# Tuning a nanobody against a bacterial VOC domain protein

The target is a bacterial VOC domain-containing protein: MKVIGIDHVQLAMPHGGEYEAREFFVDVLGMEEIRKPAHLAINGGCWFTSGNAHIHCGVEHDFMPAQRAHPALLVDDLPSLVTKLEENGYPFTPGKPLDGYRRGDVSDPFGNRIELMQKV

The starting binder is a nanobody (VHH): QVQLVESGGGLVQAGGSLRLSCAASGYIDKYKAMGWFRQAPGKEREGVAAMNLRGIFSLYADSVKGRFTISRDKGKNTVYLQMDSLKPEDTATYYCAAMPNLNFNNPHNQWGQGTQVTVSS

Here is the predicted structure of the unmutated complex.
Amino acid sequence: MKVIGIDHVQLAMPHGGEYEAREFFVDVLGMEEIRKPAHLAINGGCWFTSGNAHIHCGVEHDFMPAQRAHPALLVDDLPSLVTKLEENGYPFTPGKPLDGYRRGDVSDPFGNRIELMQKV
Amino acid sequence: QVQLVESGGGLVQAGGSLRLSCAASGYIDKYKAMGWFRQAPGKEREGVAAMNLRGIFSLYADSVKGRFTISRDKGKNTVYLQMDSLKPEDTATYYCAAMPNLNFNNPHNQWGQGTQVTVSS
């Protein structure tokens, strides 16, 4: 028996940050928001999907962004996405080389580190 | 390019209060937050307080929680830092910052020239 995949990755955000999360994950990254089940929606937060990628932004009281922990998201056209990120006020930092990938980091609106990768 | 102008620093006795202000102008559309950093002699610059420009949420360093309050002026790109119950260890140069997001460690944070706060015992 074995792990067969990742169902989702949870990110933390401050209370009231849903608008900023939607701007970043939907409008800039091109993901789609999906509705949380009603019994979970009372806790705030929002869920996003694109293909097999699922990101859950959950409210954390006393929120601080993690310094090292992050998801790595596969993207289809990293150079074009980088242009869009920069135009929307999300500076991109190129990553150290990894054979077979273009990659680098962006911070979400709350300072969570998000790695973006394109298979080449 | 963004310009940041800090004011309100000075000398104050321990237990006293100061209010810093920072006006941002120029190209600010790349920045979703503003905040304050400080640097004491011989130490690294550290984040103190930050808030998103919608005014909905803020972050504070543990060392200043309950004593410092960040706020903003809705009609301007101006943020304030109300510093109460000041201690000698709060002595530092305080820098206003334009921040892409609410992360004190973002390498793209931009700082002003700074204003000196000195707290005498």

Every structure and binding effect described here comes from computer prediction, and none has been measured. Residues are numbered sequentially along each chain, not by an antibody scheme.

The site is made mostly of loops. The nanobody's CDR2 meets the target from Pro14 to Glu20, where a loop runs into a helix, and also reaches target Phe63 and Met64. CDR3 lies against target Pro91 and the turn from Asp108 to Gly111. Each design below adds a mutation to the parent, meaning the best design so far, and is compared with it.

## 1. N101S

Asn101 in CDR3 hydrogen-bonds to the backbone of target Asp108 and rests against target Pro109. If the N101S design were built, would we expect it to bind better than the starting nanobody?

Most likely yes, and by a wide margin, so it becomes the parent. Ser101 stays against Pro109 and now hydrogen-bonds to target Ser107, while binder Leu102 gains contact with target Phe110. The shorter side chain may let CDR3 settle more closely onto the turn.

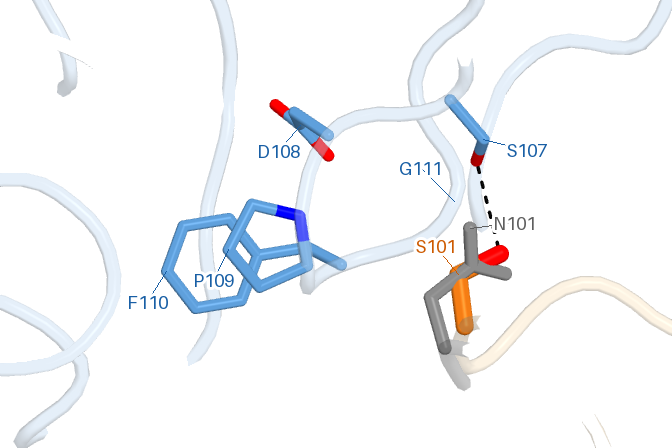
N101S, with the old side chain in gray, the new one in orange and target Ser107 through Gly111 in blue. In every panel, a dashed line is a polar contact in that particular model; the text counts only contacts that most of the models share.

## 2. F57I

In the parent, Phe57 of CDR2 lies across target Pro14, Gly16, Gly17 and Glu20. Is predicted binding enhanced by F57I?

Yes, it is enhanced in the model, and the mutation is kept. Ile57 touches only Pro14. Over in CDR3, Phe104 meets target Met64, and Asn106 takes over from Ser101 as the hydrogen-bond partner of target Ser107. A more compact hydrophobic residue perhaps allows the whole nanobody to seat better.

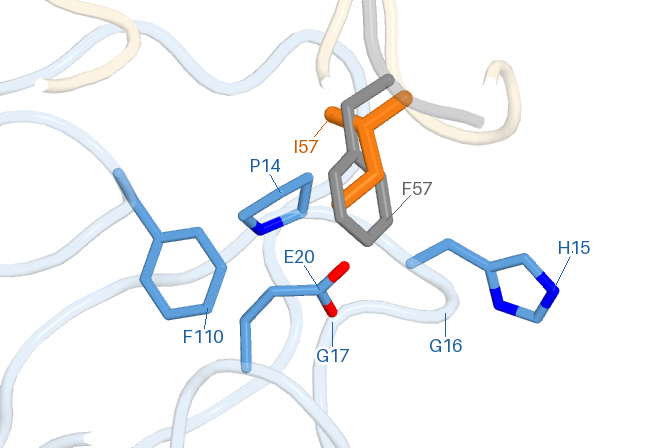
F57I beside target Pro14 through Gly17, Glu20 and Phe110.

## 3. P100F

Pro100 in CDR3 sits against target Pro91. Should the nanobody be expected to bind better or worse after P100F?

Neither: predicted binding is similar, and the parent stays. Phe100 reaches target Gly89 as well as Pro91, binder Lys30 meets target Glu87, and binder Ile57 meets target Gly16. However, binder Leu59 leaves target Phe63 and Met64, and binder Leu102 leaves target Phe110. The gains and losses plausibly cancel.

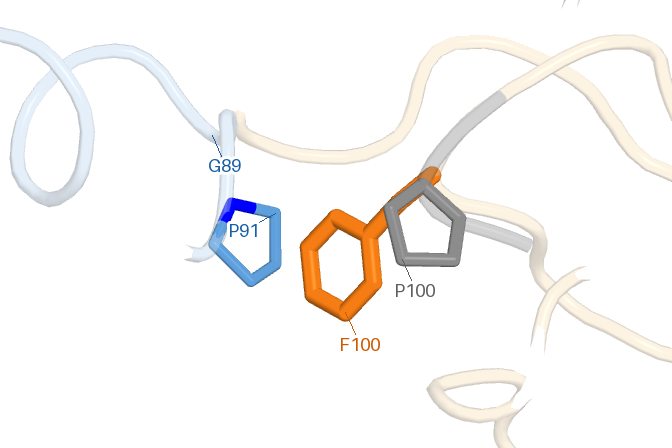
P100F beside target Gly89 and Pro91.

## 4. L102D

Leu102 in CDR3 makes a backbone-to-backbone hydrogen bond with target Pro109 and leans on target Phe110. What does L102D do to the modelled interaction?

It loosens it severely in the prediction, so leucine stays. No reliable bound arrangement emerges, which leaves no new contacts to inspect. A likely cause is the cost of taking a charged carboxylate out of water and placing it against a nonpolar surface.

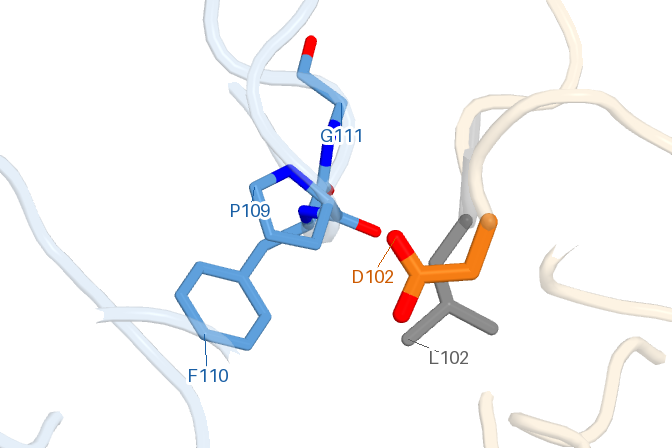
L102D laid onto the parent's pose, with target Pro109, Phe110 and Gly111.

## 5. K32R

Lys32 in CDR1 hydrogen-bonds to the backbone of target Asn88 and runs alongside target Gly89 and Tyr90. Would a K32R design be expected to beat the parent?

Probably not. It is predicted to fall far short, with no dependable placement on the target, and is dropped. Arginine preserves the positive charge, so charge alone seems insufficient here. Its longer side chain and broad, flat tip may not fit where lysine meets the backbone.

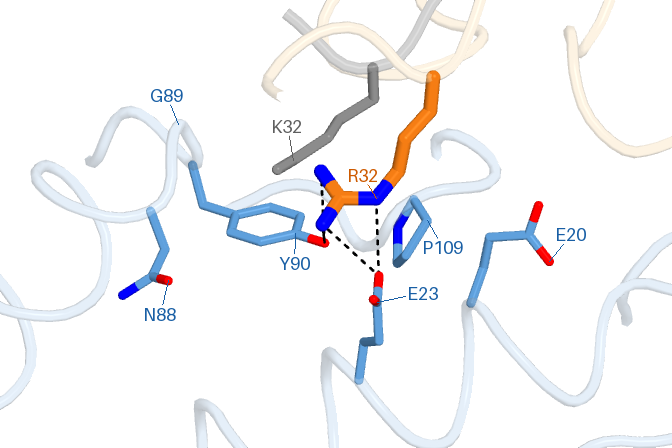
K32R with target Asn88, Gly89 and Tyr90, along with Glu20, Glu23 and Pro109.

## 6. K30V

Lys30, also in CDR1, only grazes target Glu86, Glu87 and Gly89. Does K30V enhance computed binding?

No, computed binding is greatly diminished, and Lys30 is retained. The model cannot dock this design with confidence, and such light contacts hardly explain so large a loss. Lysine may be attracted to the nearby glutamates without touching them closely, or the branched valine may alter the shape of CDR1.

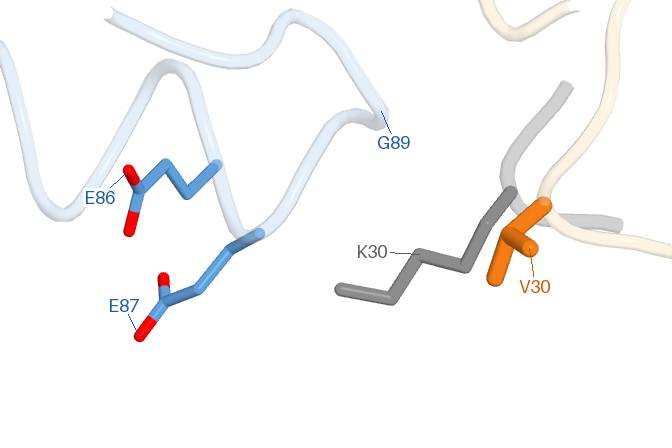
K30V beside target Glu86, Glu87 and Gly89.

## 7. N106D

Asn106 in CDR3 hydrogen-bonds to target Ser107. Is binding predicted to be better or worse after N106D, which adds a negative charge with little change in shape?

Better, according to the model, and this design becomes the parent. Asp106 only brushes Ser107, and binder His108 loses a hydrogen bond to target Thr93. The contacts do not account for the improvement, which might instead come from electrostatics or loop conformation.

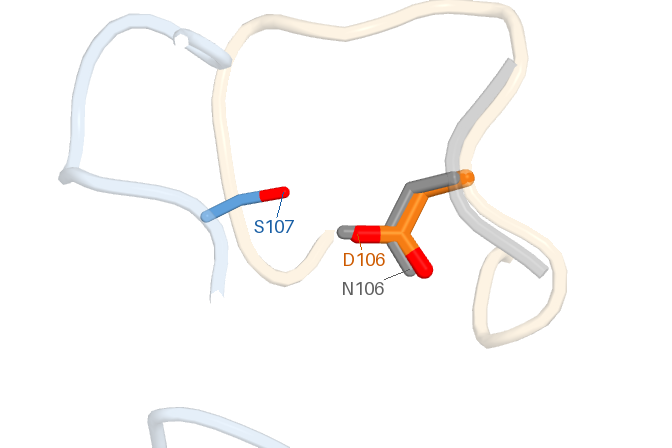
N106D beside target Ser107.

## 8. N105Y

The neighboring binder residue, Asn105, hydrogen-bonds to target Gln67. What effect does N105Y have on the predicted interaction?

It loosens the modelled interaction, so the parent stands. Tyr105 lies against Gln67 without the hydrogen bond. Binder Asn103 also loses its contact with target Pro65 and its hydrogen bond to the backbone of target Gly111. A bulky ring seems a poor substitute for a small amide that can pair with glutamine.

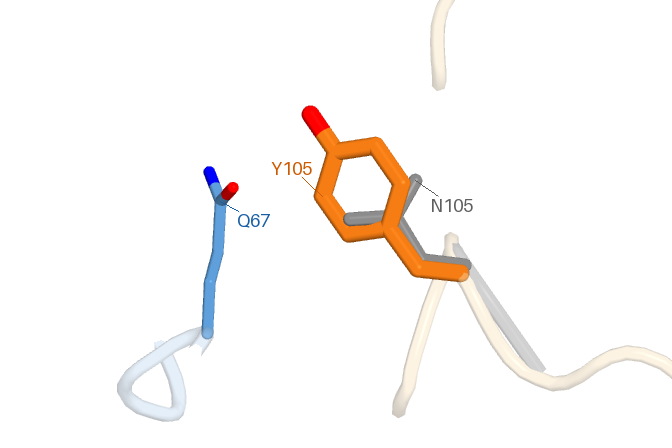
N105Y beside target Gln67.

## 9. L102R

Binder Leu102 still bonds through its backbone to target Pro109 and touches target Phe110. Supposing L102R were made, is it likely to outdo the parent?

Probably not: predicted binding is far weaker, and the mutation is discarded. As with aspartate, no trustworthy complex is found. Since both signs of charge fare badly, the likely problem is putting any charged group on this nonpolar patch.

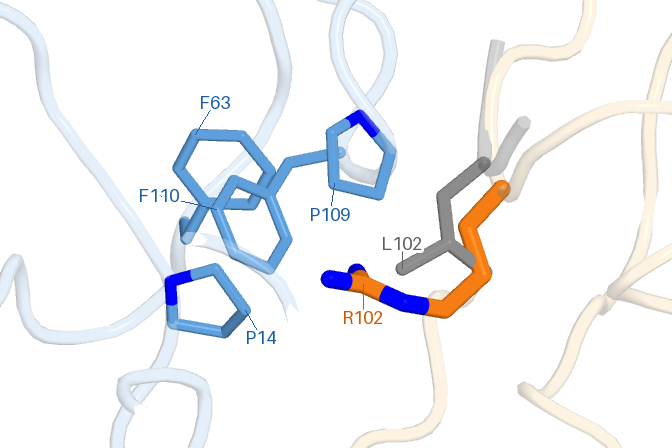
L102R laid onto the parent's pose, with target Pro14, Phe63, Pro109 and Phe110.

## 10. S101L

Binder Ser101 nestles against target Pro109. Is modelled binding strengthened by S101L?

No, it drops sharply in the prediction, and serine stays. The position of the nanobody becomes too uncertain to read contacts from. Leucine might seem a natural partner for a proline ring, but the earlier gain from shrinking asparagine to serine suggests that there is little room here.

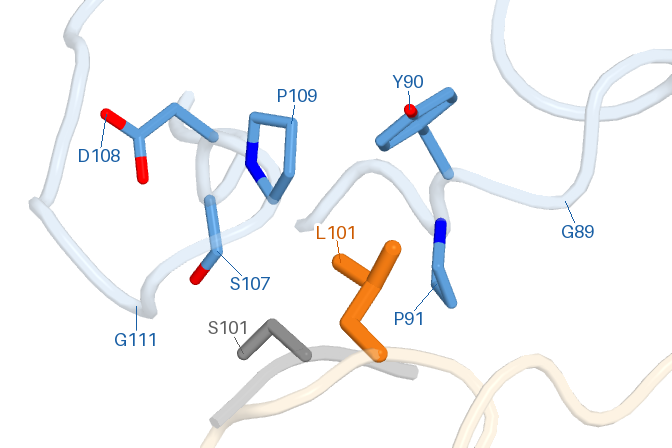
S101L with target Gly89 through Pro91, Ser107 through Pro109, and Gly111.

## 11. P100F

Binder Pro100 still rests on target Pro91, but the parent has acquired N106D since design 3. On this background, should we expect better or worse binding from P100F?

Better binding is predicted, and the mutation is carried forward. Phe100 again covers target Gly89 and Pro91, and binder Lys30 gains contact with Gly89. This time binder Leu59 and Leu102 give up nothing, which probably lets the ring's added surface pay off. The value of a mutation can depend on the sequence around it.

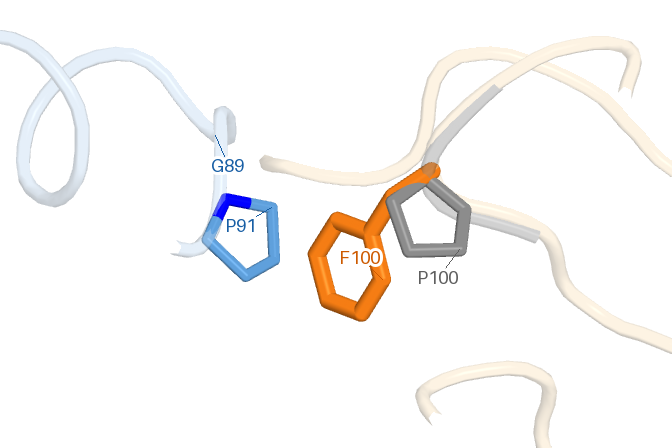
P100F with target Gly89 and Pro91.

## 12. L102Y

In the new parent, binder Leu102 keeps its backbone hydrogen bond to target Pro109 and its contact with target Phe110. How does L102Y affect the computed interaction?

The computed interaction becomes much looser, and the design is set aside. Tyr102 still touches Phe110, but the backbone bond is gone. Binder Asn103 also loses its contact with target Pro65 and its hydrogen bond to target Gly111. Either the ring's bulk or its polar hydroxyl could be displacing the loop.

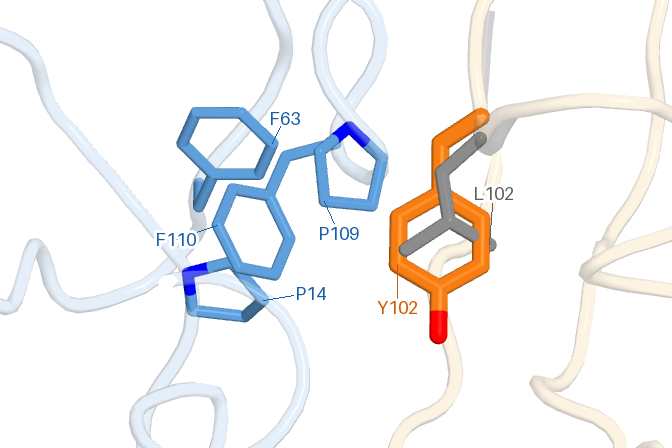
L102Y among target Pro14, Phe63, Pro109 and Phe110.

## 13. L102F

Phenylalanine is tyrosine without the hydroxyl. If it replaced binder Leu102 against target Pro109 and Phe110, would the L102F design be expected to beat the parent?

Probably not. They are predicted to be about even, so leucine remains. Phe102 preserves both the backbone bond to Pro109 and the contact with Phe110. Binder Asn103 suffers the same losses as in design 12, so those alone cannot explain the tyrosine result. The comparison points to the hydroxyl and the broken backbone bond.

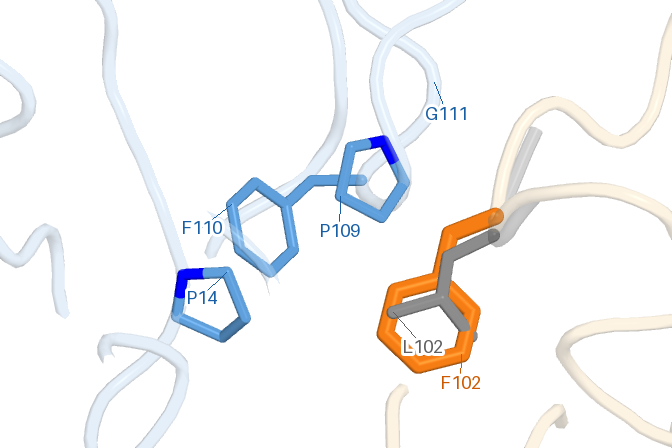
L102F among target Pro14, Pro109, Phe110 and Gly111.

## 14. N52Y

Asn52 in CDR2 hydrogen-bonds to target Glu20. Does N52Y improve predicted binding?

No, predicted binding is much reduced, and asparagine is kept. Tyr52 presses against target Glu20 and Pro109 without the hydrogen bond. Binder Arg54 loses both its salt bridge to Glu20 and its hydrogen bond to the backbone of target Gly16.

Binder Lys32, Ile57 and Asn103 gain contacts with target Gly89, Glu20 and Ser107 respectively, but these do not compensate. The large ring probably disrupts the polar network around Glu20.

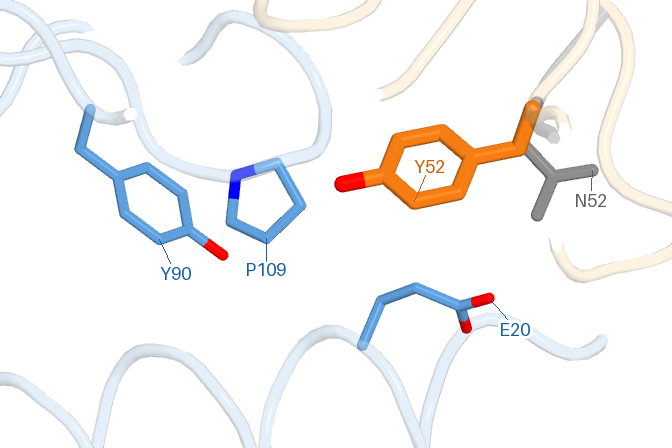
N52Y beside target Glu20, Tyr90 and Pro109.

## 15. S101M

Binder Ser101 touches target Pro109, and methionine would put a long, flexible side chain there. Is the nanobody predicted to bind better or worse after S101M?

Far worse in the model, so the parent is unchanged. Met101 contacts target Ser107 and Pro109, but binder Leu102 comes away from target Phe110, and binder Leu59 from target Phe63 and Met64. Even a flexible side chain appears to wedge the surfaces apart when it is this large.

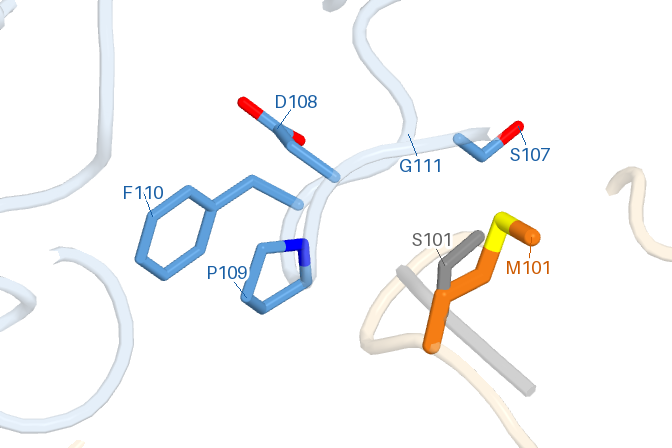
S101M beside target Ser107 through Gly111.

## What this target wants from a binder

The best design overall carries F57I/P100F/N101S/N106D: QVQLVESGGGLVQAGGSLRLSCAASGYIDKYKAMGWFRQAPGKEREGVAAMNLRGIISLYADSVKGRFTISRDKGKNTVYLQMDSLKPEDTATYYCAAMFSLNFNDPHNQWGQGTQVTVSS

It is predicted to bind far better than the starting nanobody, and its interface is modelled with confidence.

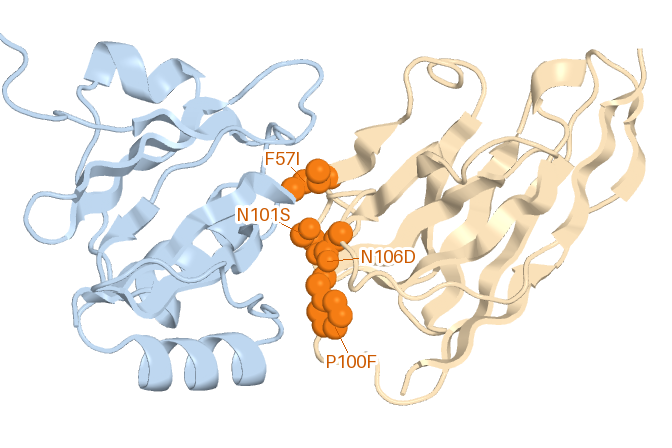
The whole final complex, with the target in pale blue, the binder in pale orange and the side chains changed by F57I/P100F/N101S/N106D as orange spheres.

The predictions favor a CDR3 that fits closely against the target's turn at Pro109 and Phe110. That calls for a small residue at binder position 101, where serine outperforms asparagine, leucine and methionine. Position 102 needs a nonpolar side chain, leucine or phenylalanine, that preserves the backbone hydrogen bond. Binder Asn105 suits target Gln67, and aspartate is favored at 106 for reasons the contacts leave open. With that aspartate present, phenylalanine at 100 adds useful cover over target Gly89 and Pro91.

In CDR2, the predictions favor keeping Asn52 and Arg54 as polar partners for target Glu20, with a compact isoleucine at 57 against target Pro14. In CDR1 they favor Lys30 near target Glu87 and Lys32 at the backbone of target Asn88. The final model also has binder Leu59 and Phe104 on the target's Phe63–Met64 patch, binder Asn103 bonded to target Gly111, and framework Lys65 in a salt bridge with target Asp62. These binder positions, like Arg54, are untested by mutation.

The changes to avoid, by these predictions, are bulk at binder position 101, charge or a tyrosine hydroxyl at 102, and tyrosine in place of the asparagines at 52 and 105. The CDR1 lysines also deserve caution, since predicted binding falls steeply with valine at 30 and even with arginine at 32.